# Nanobody design against an MmcQ/YjbR family DNA-binding protein

Target sequence: MASAESFTRIAIALPDTVSAPHFDRTAFRVKRIFATLAGDGLSANIKFELDEQEFKCQLAPDLFQAIDNGWGRQGWTTMWLAPATDEDVQAALRMAHGHALGPAKKKR

Starting nanobody (both chains numbered sequentially): EVQLVESGGGLVQAGESLRLSCAASGSIAGARFMGWYRQPPGKQREGVAAITRYGDLMYAESVKGRFAISKANAKNTVYLQMNSLRPEDTAVYYCKVRLGSSAYWGQGTQVTVSS

The two are predicted to dock like this:
Amino acid sequence: MASAESFTRIAIALPDTVSAPHFDRTAFRVKRIFATLAGDGLSANIKFELDEQEFKCQLAPDLFQAIDNGWGRQGWTTMWLAPATDEDVQAALRMAHGHALGPAKKKR
Amino acid sequence: EVQLVESGGGLVQAGESLRLSCAASGSIAGARFMGWYRQPPGKQREGVAAITRYGDLMYAESVKGRFAISKANAKNTVYLQMNSLRPEDTAVYYCKVRLGSSAYWGQGTQVTVSS
Repeated sequence: MASAESFTRIAIALPDTVSAPHFDRTAFRVKRIFATLAGDGLSANIKFELDEQEFKCQLAPDLFQAIDNGWGRQGWTTMWLAPATDEDVQAALRMAHGHALGPAKKKR
Repeated sequence: EVQLVESGGGLVQAGESLRLSCAASGSIAGARFMGWYRQPPGKQREGVAAITRYGDLMYAESVKGRFAISKANAKNTVYLQMNSLRPEDTAVYYCKVRLGSSAYWGQGTQVTVSS
């Protein structure tokens, strides 16, 4: 069972990751924010590519739901911590972290 | 446009193995997403296994430890190794590859596992 504490520990352990307050949440970033943790500690928002979001939400709908607005359409996905294992959290955060470190898209 | 052709399906008995291949007509080295999906009889298509562009792997819980997805960029092919097959793995298996903004799907290959 994952928690706000284990989520934070796993996120901070990722290379070059820093945390900072972000409104009523905690944000985790490298070049850009790739995850935020809710103030109540029950959920996190994690940014995936759209195919990854679809796959995770389909495979584990109790863990992952796309945010129902424009943020969700850009890949932002709610992860619920209580039904998750720390392995689930680590896999999700590594994926989002990798995209935040990847090459920036060129303007076109 | 890229065409994907699945092969390697067939009829097998429970406990046996199959290796599915998804051959692309063009390069998959830059693919953002490569995945296998399946559609069991009378059910909706579901995700099975996927690789991201950075090599992250995702598996449905029902296939973890039994199935392995991989790719060979030099052969423009995505693979699904299916071990310890069960009757509930019976489905049409489809591959999907995303190149840039476009997703490509194969036509599917039937896998039937008898008890």

All structures and binding effects here are model predictions, not experimental findings.

## CDR2 and the helical face

With A50->L, Y59->W and R98->G in place, the binder was predicted to bind far worse. It had no reliable placement, so its new contacts were unknown. In the starting design, binder A50 lay against target F55, Y59 grazed target L59, and R98 in CDR3 formed a salt bridge with target D51. Crowding at F55 or loss of that bridge may have contributed.

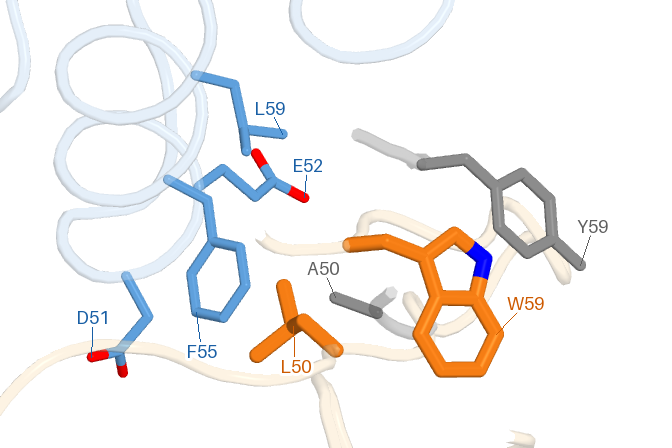
A50->L and Y59->W near target D51, E52, F55 and L59, with old side chains gray, new ones orange and target residues blue. The close-ups each come from a single predicted structure, whose polar contacts are dashed; the text counts only contacts that most of the models share.

Swapping in T52->N, D56->L and M58->D gave a stronger predicted binder, which became the working design. Binder N52 hydrogen-bonded to target E52, where threonine had only rested against E52 and M95. L56 extended its position's contact from target M95 to R94, plausibly because leucine suits methionine and the nonpolar stem of arginine. D58 gave up contact with target E52 and M95, stayed against F55 and gained a salt bridge with K56. The credit could not be divided among the three.

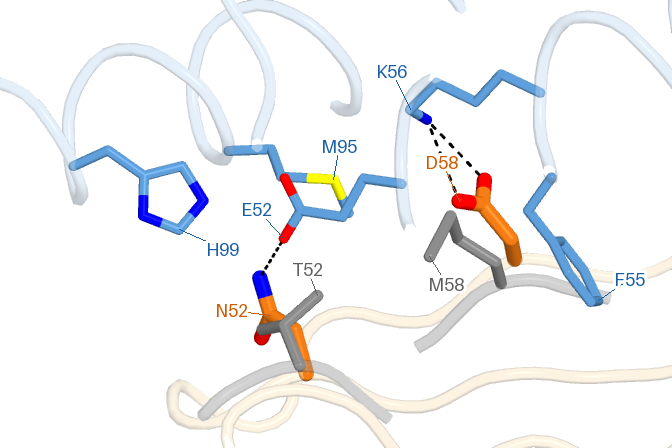
M58->D and T52->N with target E52, F55, K56, M95 and H99.

## CDR1 and the acidic patch

The next step evaluated R32->H, F33->I and R98->S, and modelled binding fell far below the working design's. No dependable pose emerged. The two binder arginines had paired with target E49 and D51, while F33 covered target D51, E52 and F55. Removing two positive charges beside an acidic patch was a likely cause.

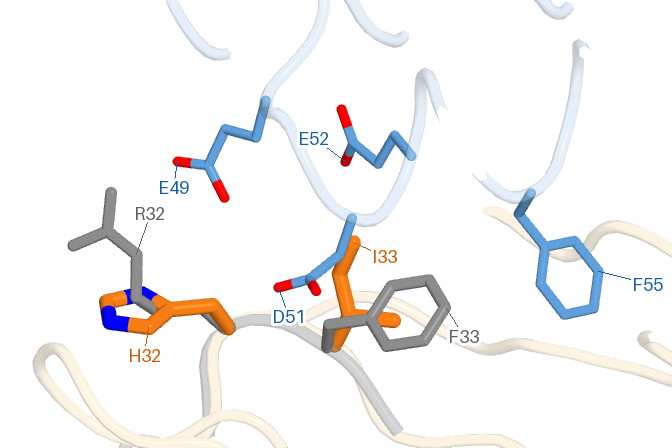
F33->I and R32->H, overlaid on the earlier design's pose, with target E49, D51, E52 and F55.

Had R32->T, L56->I and Y59->R been adopted, the expected hold on the target would have been weaker. Binder T32 only brushed target E49, so the salt bridge was gone. I56 kept leucine's contacts and R59 stayed as peripheral as tyrosine, leaving the lost charge pair as the most visible explanation.

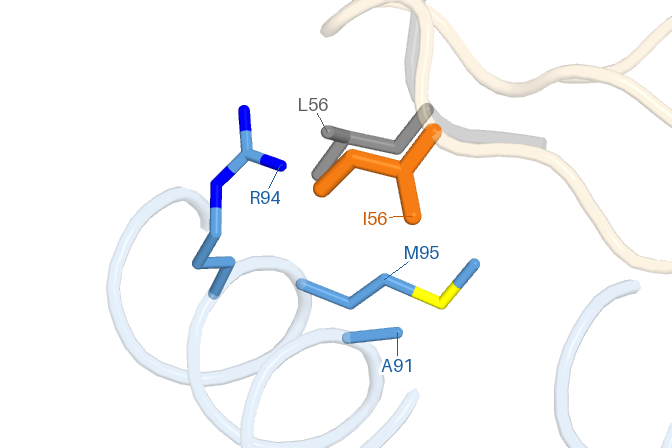
L56->I with target A91, R94 and M95.

For the F33->P, L56->P and Y59->L variant, the predicted verdict was a severely impaired binder. The model could not place it with confidence. Prolines replaced the binder's ring against target F55 and its leucine against R94 and M95, and may also have distorted both loops by restricting the backbone.

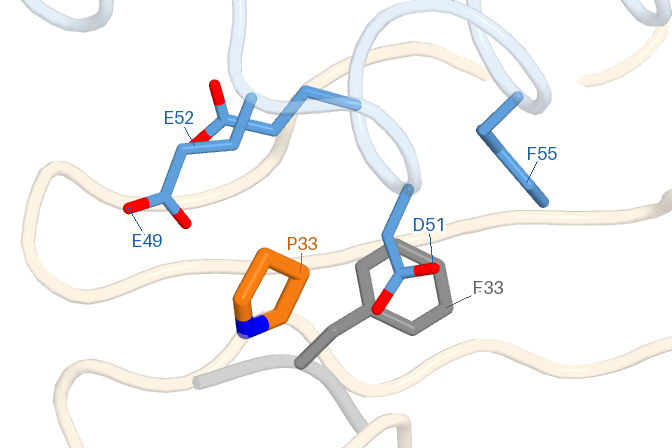
F33->P with target E49, D51, E52 and F55.

## The CDR2 tip and CDR3

With Y54->D, L56->G and R98->Y, computed binding was far worse, and the pose was uncertain. Binder Y54 had lain against target G98 and H99 and hydrogen-bonded to the G98 backbone. This step removed that ring, the neighbouring leucine and a charge partner for target D51, probably too much to lose at once.

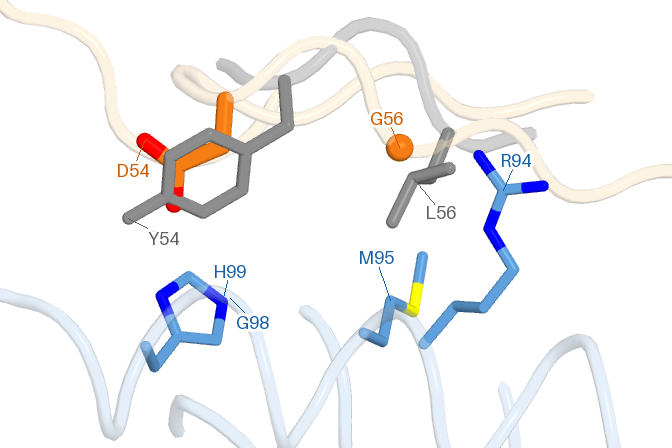
Y54->D and L56->G with target R94, M95, G98 and H99.

Introducing S101->D left predicted binding about the same, and the working design kept serine. Neither side chain at this CDR3 position touched the target consistently, so the added charge apparently found no lasting partner.

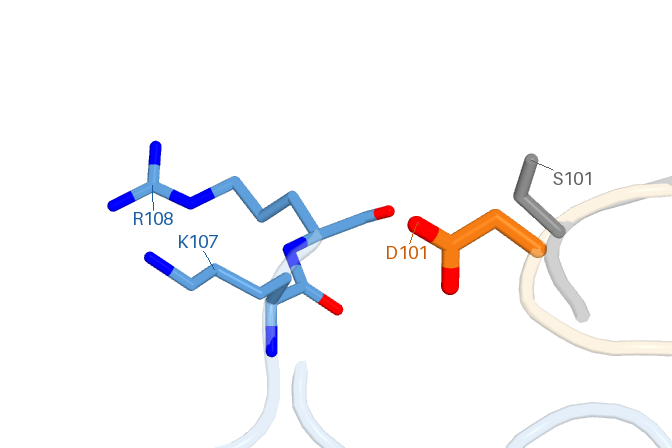
S101->D with target K107 and R108.

## Around target F55 and M95

When F33->W, A50->P and Y59->G were evaluated, the binder was predicted to bind far more weakly. The mutated residues kept their target neighbours, but contacts shifted elsewhere. Binder L56 left target R94 and M95, and D58 left F55, while binder R53 paired with target E49 and L57 settled against M95. This suggested that the bulkier ring or the backbone changes had displaced CDR2.

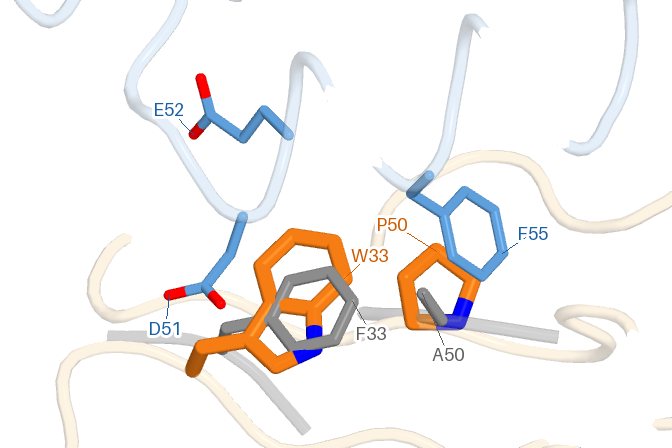
F33->W and A50->P with target D51, E52 and F55.

Adopting F33->M, L56->R and K96->R would have greatly loosened the modelled hold. Binder M33 kept the ring's contact partners, and R96 retained lysine's salt bridges with target D51 and E54. However, R56 put a positive charge beside target R94, and binder Y54 lost its hydrogen bond. Repulsion was a plausible contributor.

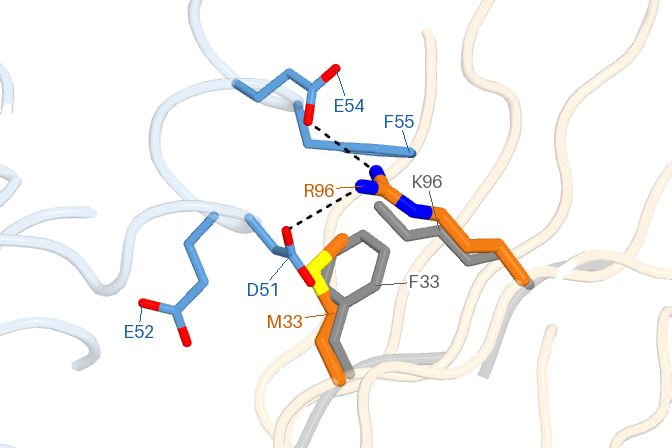
F33->M and K96->R with target D51, E52, E54 and F55.

The verdict on L56->N, D58->W and Y59->M was a large predicted impairment. Binder W58 spread over target E52, F55, L59 and M95 but gave up the salt bridge with K56. N56 kept target M95 and lost R94, while M59 remained marginal. The broad tryptophan surface apparently did not repay those losses.

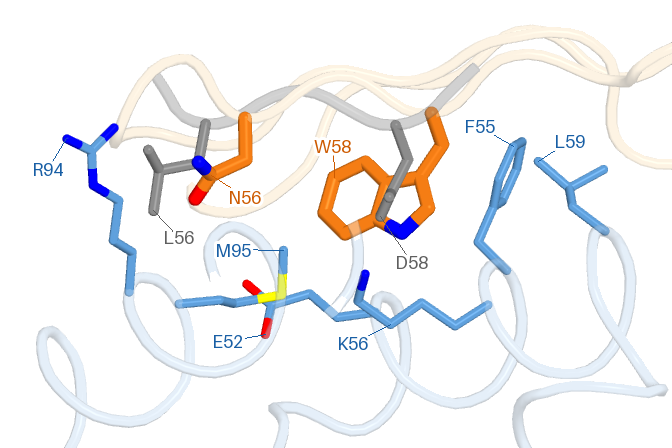
D58->W and L56->N with target E52, F55, K56, L59, R94 and M95.

With F33->Y, A50->I and Y54->E in place, the binder was expected to bind far worse. Binder I50 still touched target F55, but Y33 and framework Y37 no longer did, as though the larger side chain had pushed them away. Binder E54 lost the contact with target H99 and the hydrogen bond to G98, and D58 no longer packed against target K56.

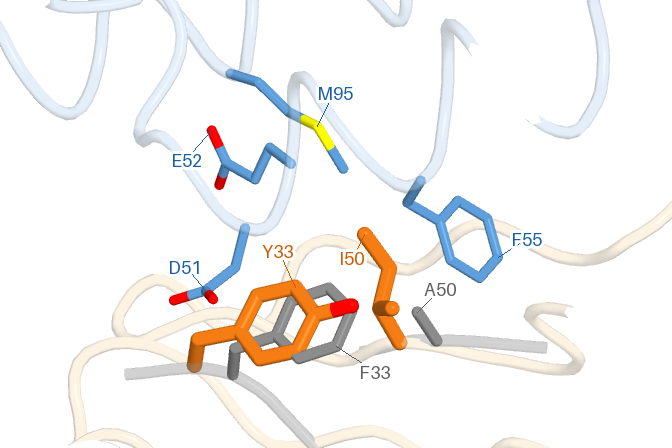
F33->Y and A50->I with target D51, E52, F55 and M95.

Swapping in L56->I, Y59->F and R98->K produced a far weaker predicted binder. Binder I56 still met target R94 and M95, F59 still skimmed target L59, and K98 still paired with D51. The contacts did not explain the drop, and chemically conservative mutations were evidently no guarantee.

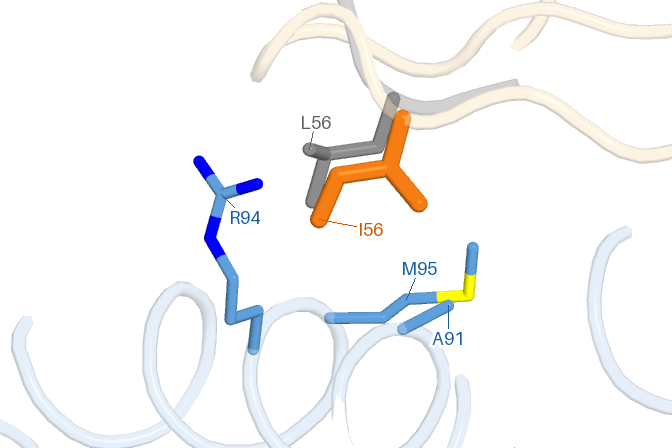
L56->I with target A91, R94 and M95.

Evaluation of A50->R, L56->A and D58->L put computed binding far below the working design's, without a trustworthy pose. A long, charged side chain probably fitted poorly where binder A50 had met target F55. The other mutations shortened the side chain facing target R94 and M95 and removed the charge partner of K56.

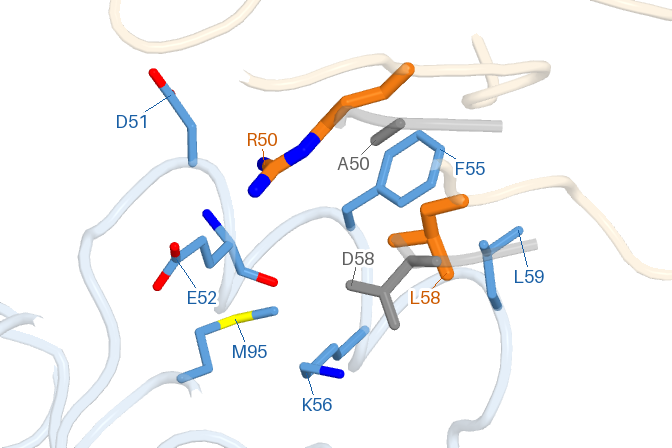
D58->L and A50->R with target D51, E52, F55, K56, L59 and M95.

## The edges of the interface

With Y54->F alone, the target was predicted to be held more tightly, and this became the working design. Binder F54 stayed against target G98 and H99 but lacked the hydroxyl that had bonded to the G98 backbone. The ring therefore seemed to be what mattered. The hydrogen bond may not have repaid the cost of taking the hydroxyl out of water.

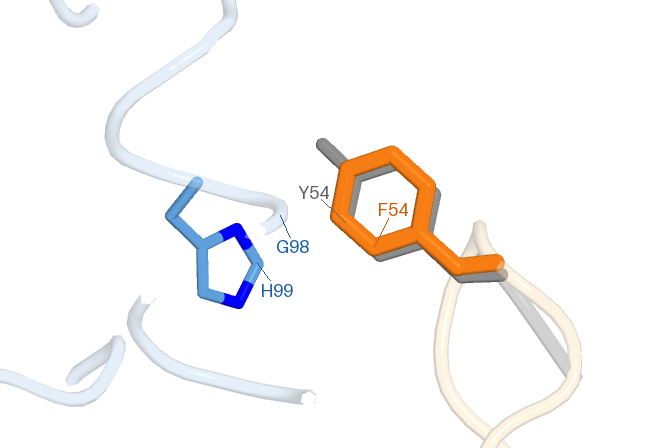
Y54->F with target G98 and H99.

The M34->A, Y59->V and L99->I variant was judged an improved binder in the predictions, and all three mutations were carried forward. Binder positions 34 and 99 made no lasting target contact before or after, and V59, like tyrosine, only grazed target L59. Direct contacts did not account for the gain, though a change in loop support was possible.

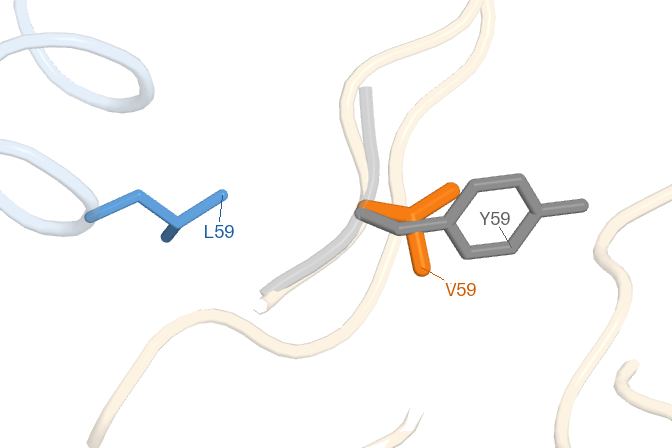
Y59->V with target L59.

With F54->L, L56->N and K96->V, modelled binding was worse than the working design's. Binder L54 kept target G98 but lost H99, and N56 kept M95 but lost R94. Uncharged V96 could not replace the salt bridges with target D51 and E54. Any of these losses could have contributed.

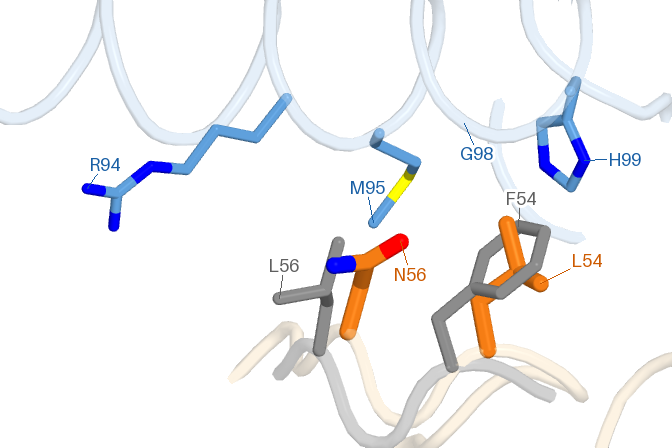
F54->L and L56->N with target R94, M95, G98 and H99.

Swapping in R32->N, F33->Y and L57->A gave a weaker predicted binder. Binder N32 only brushed target E49 and K105, losing arginine's salt bridge, and K96 lost its bridge to target E54. Y33 kept the same neighbours, A57 stayed marginal, and D58 gained contact with target M95. Poorer charge pairing was the likeliest explanation.

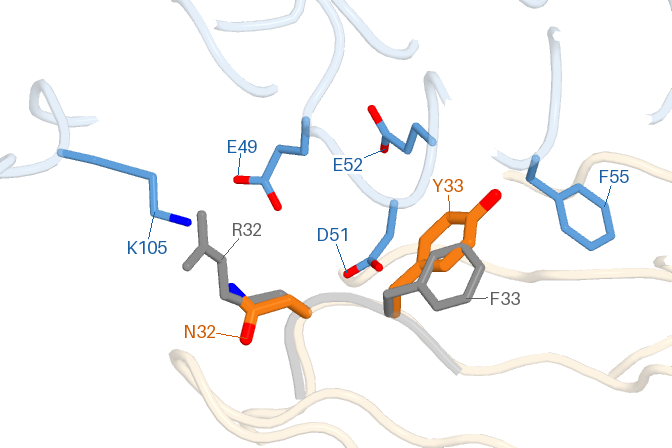
F33->Y and R32->N with target E49, D51, E52, F55 and K105.

## What the target wants from a binder

The best design carried M34->A, T52->N, Y54->F, D56->L, M58->D, Y59->V and L99->I. It had a confidently modelled interface and was predicted to bind far better than the start.

Its sequence: EVQLVESGGGLVQAGESLRLSCAASGSIAGARFAGWYRQPPGKQREGVAAINRFGLLDVAESVKGRFAISKANAKNTVYLQMNSLRPEDTAVYYCKVRIGSSAYWGQGTQVTVSS

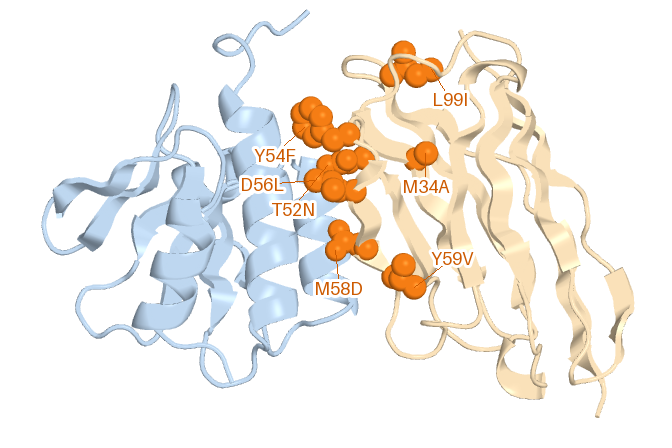
The whole final complex, with the target pale blue, the binder pale orange and side chains that differ from the start as orange spheres.

The predictions favored positive charge facing the target's acidic patch: binder R32 at E49, K96 at D51 and E54, and R98 at D51. Around target F55, they favored binder F33, Y37 and a small A50. In the framework, binder R45 and G47 made backbone hydrogen bonds to target Q58, and A60 rested against target L59.

In CDR2, the favored side chains were a hydrogen-bonding N52 for target E52, a plain aromatic F54 against G98 and H99, a nonpolar L56 against R94 and M95, and an acidic D58 for K56.

The predictions argued against removing the salt bridges, enlarging binder position 50, placing positive charge beside target R94, or putting proline at contact positions. Most of these preferences were inferred from grouped mutations, and only the gain from Y54->F was isolated.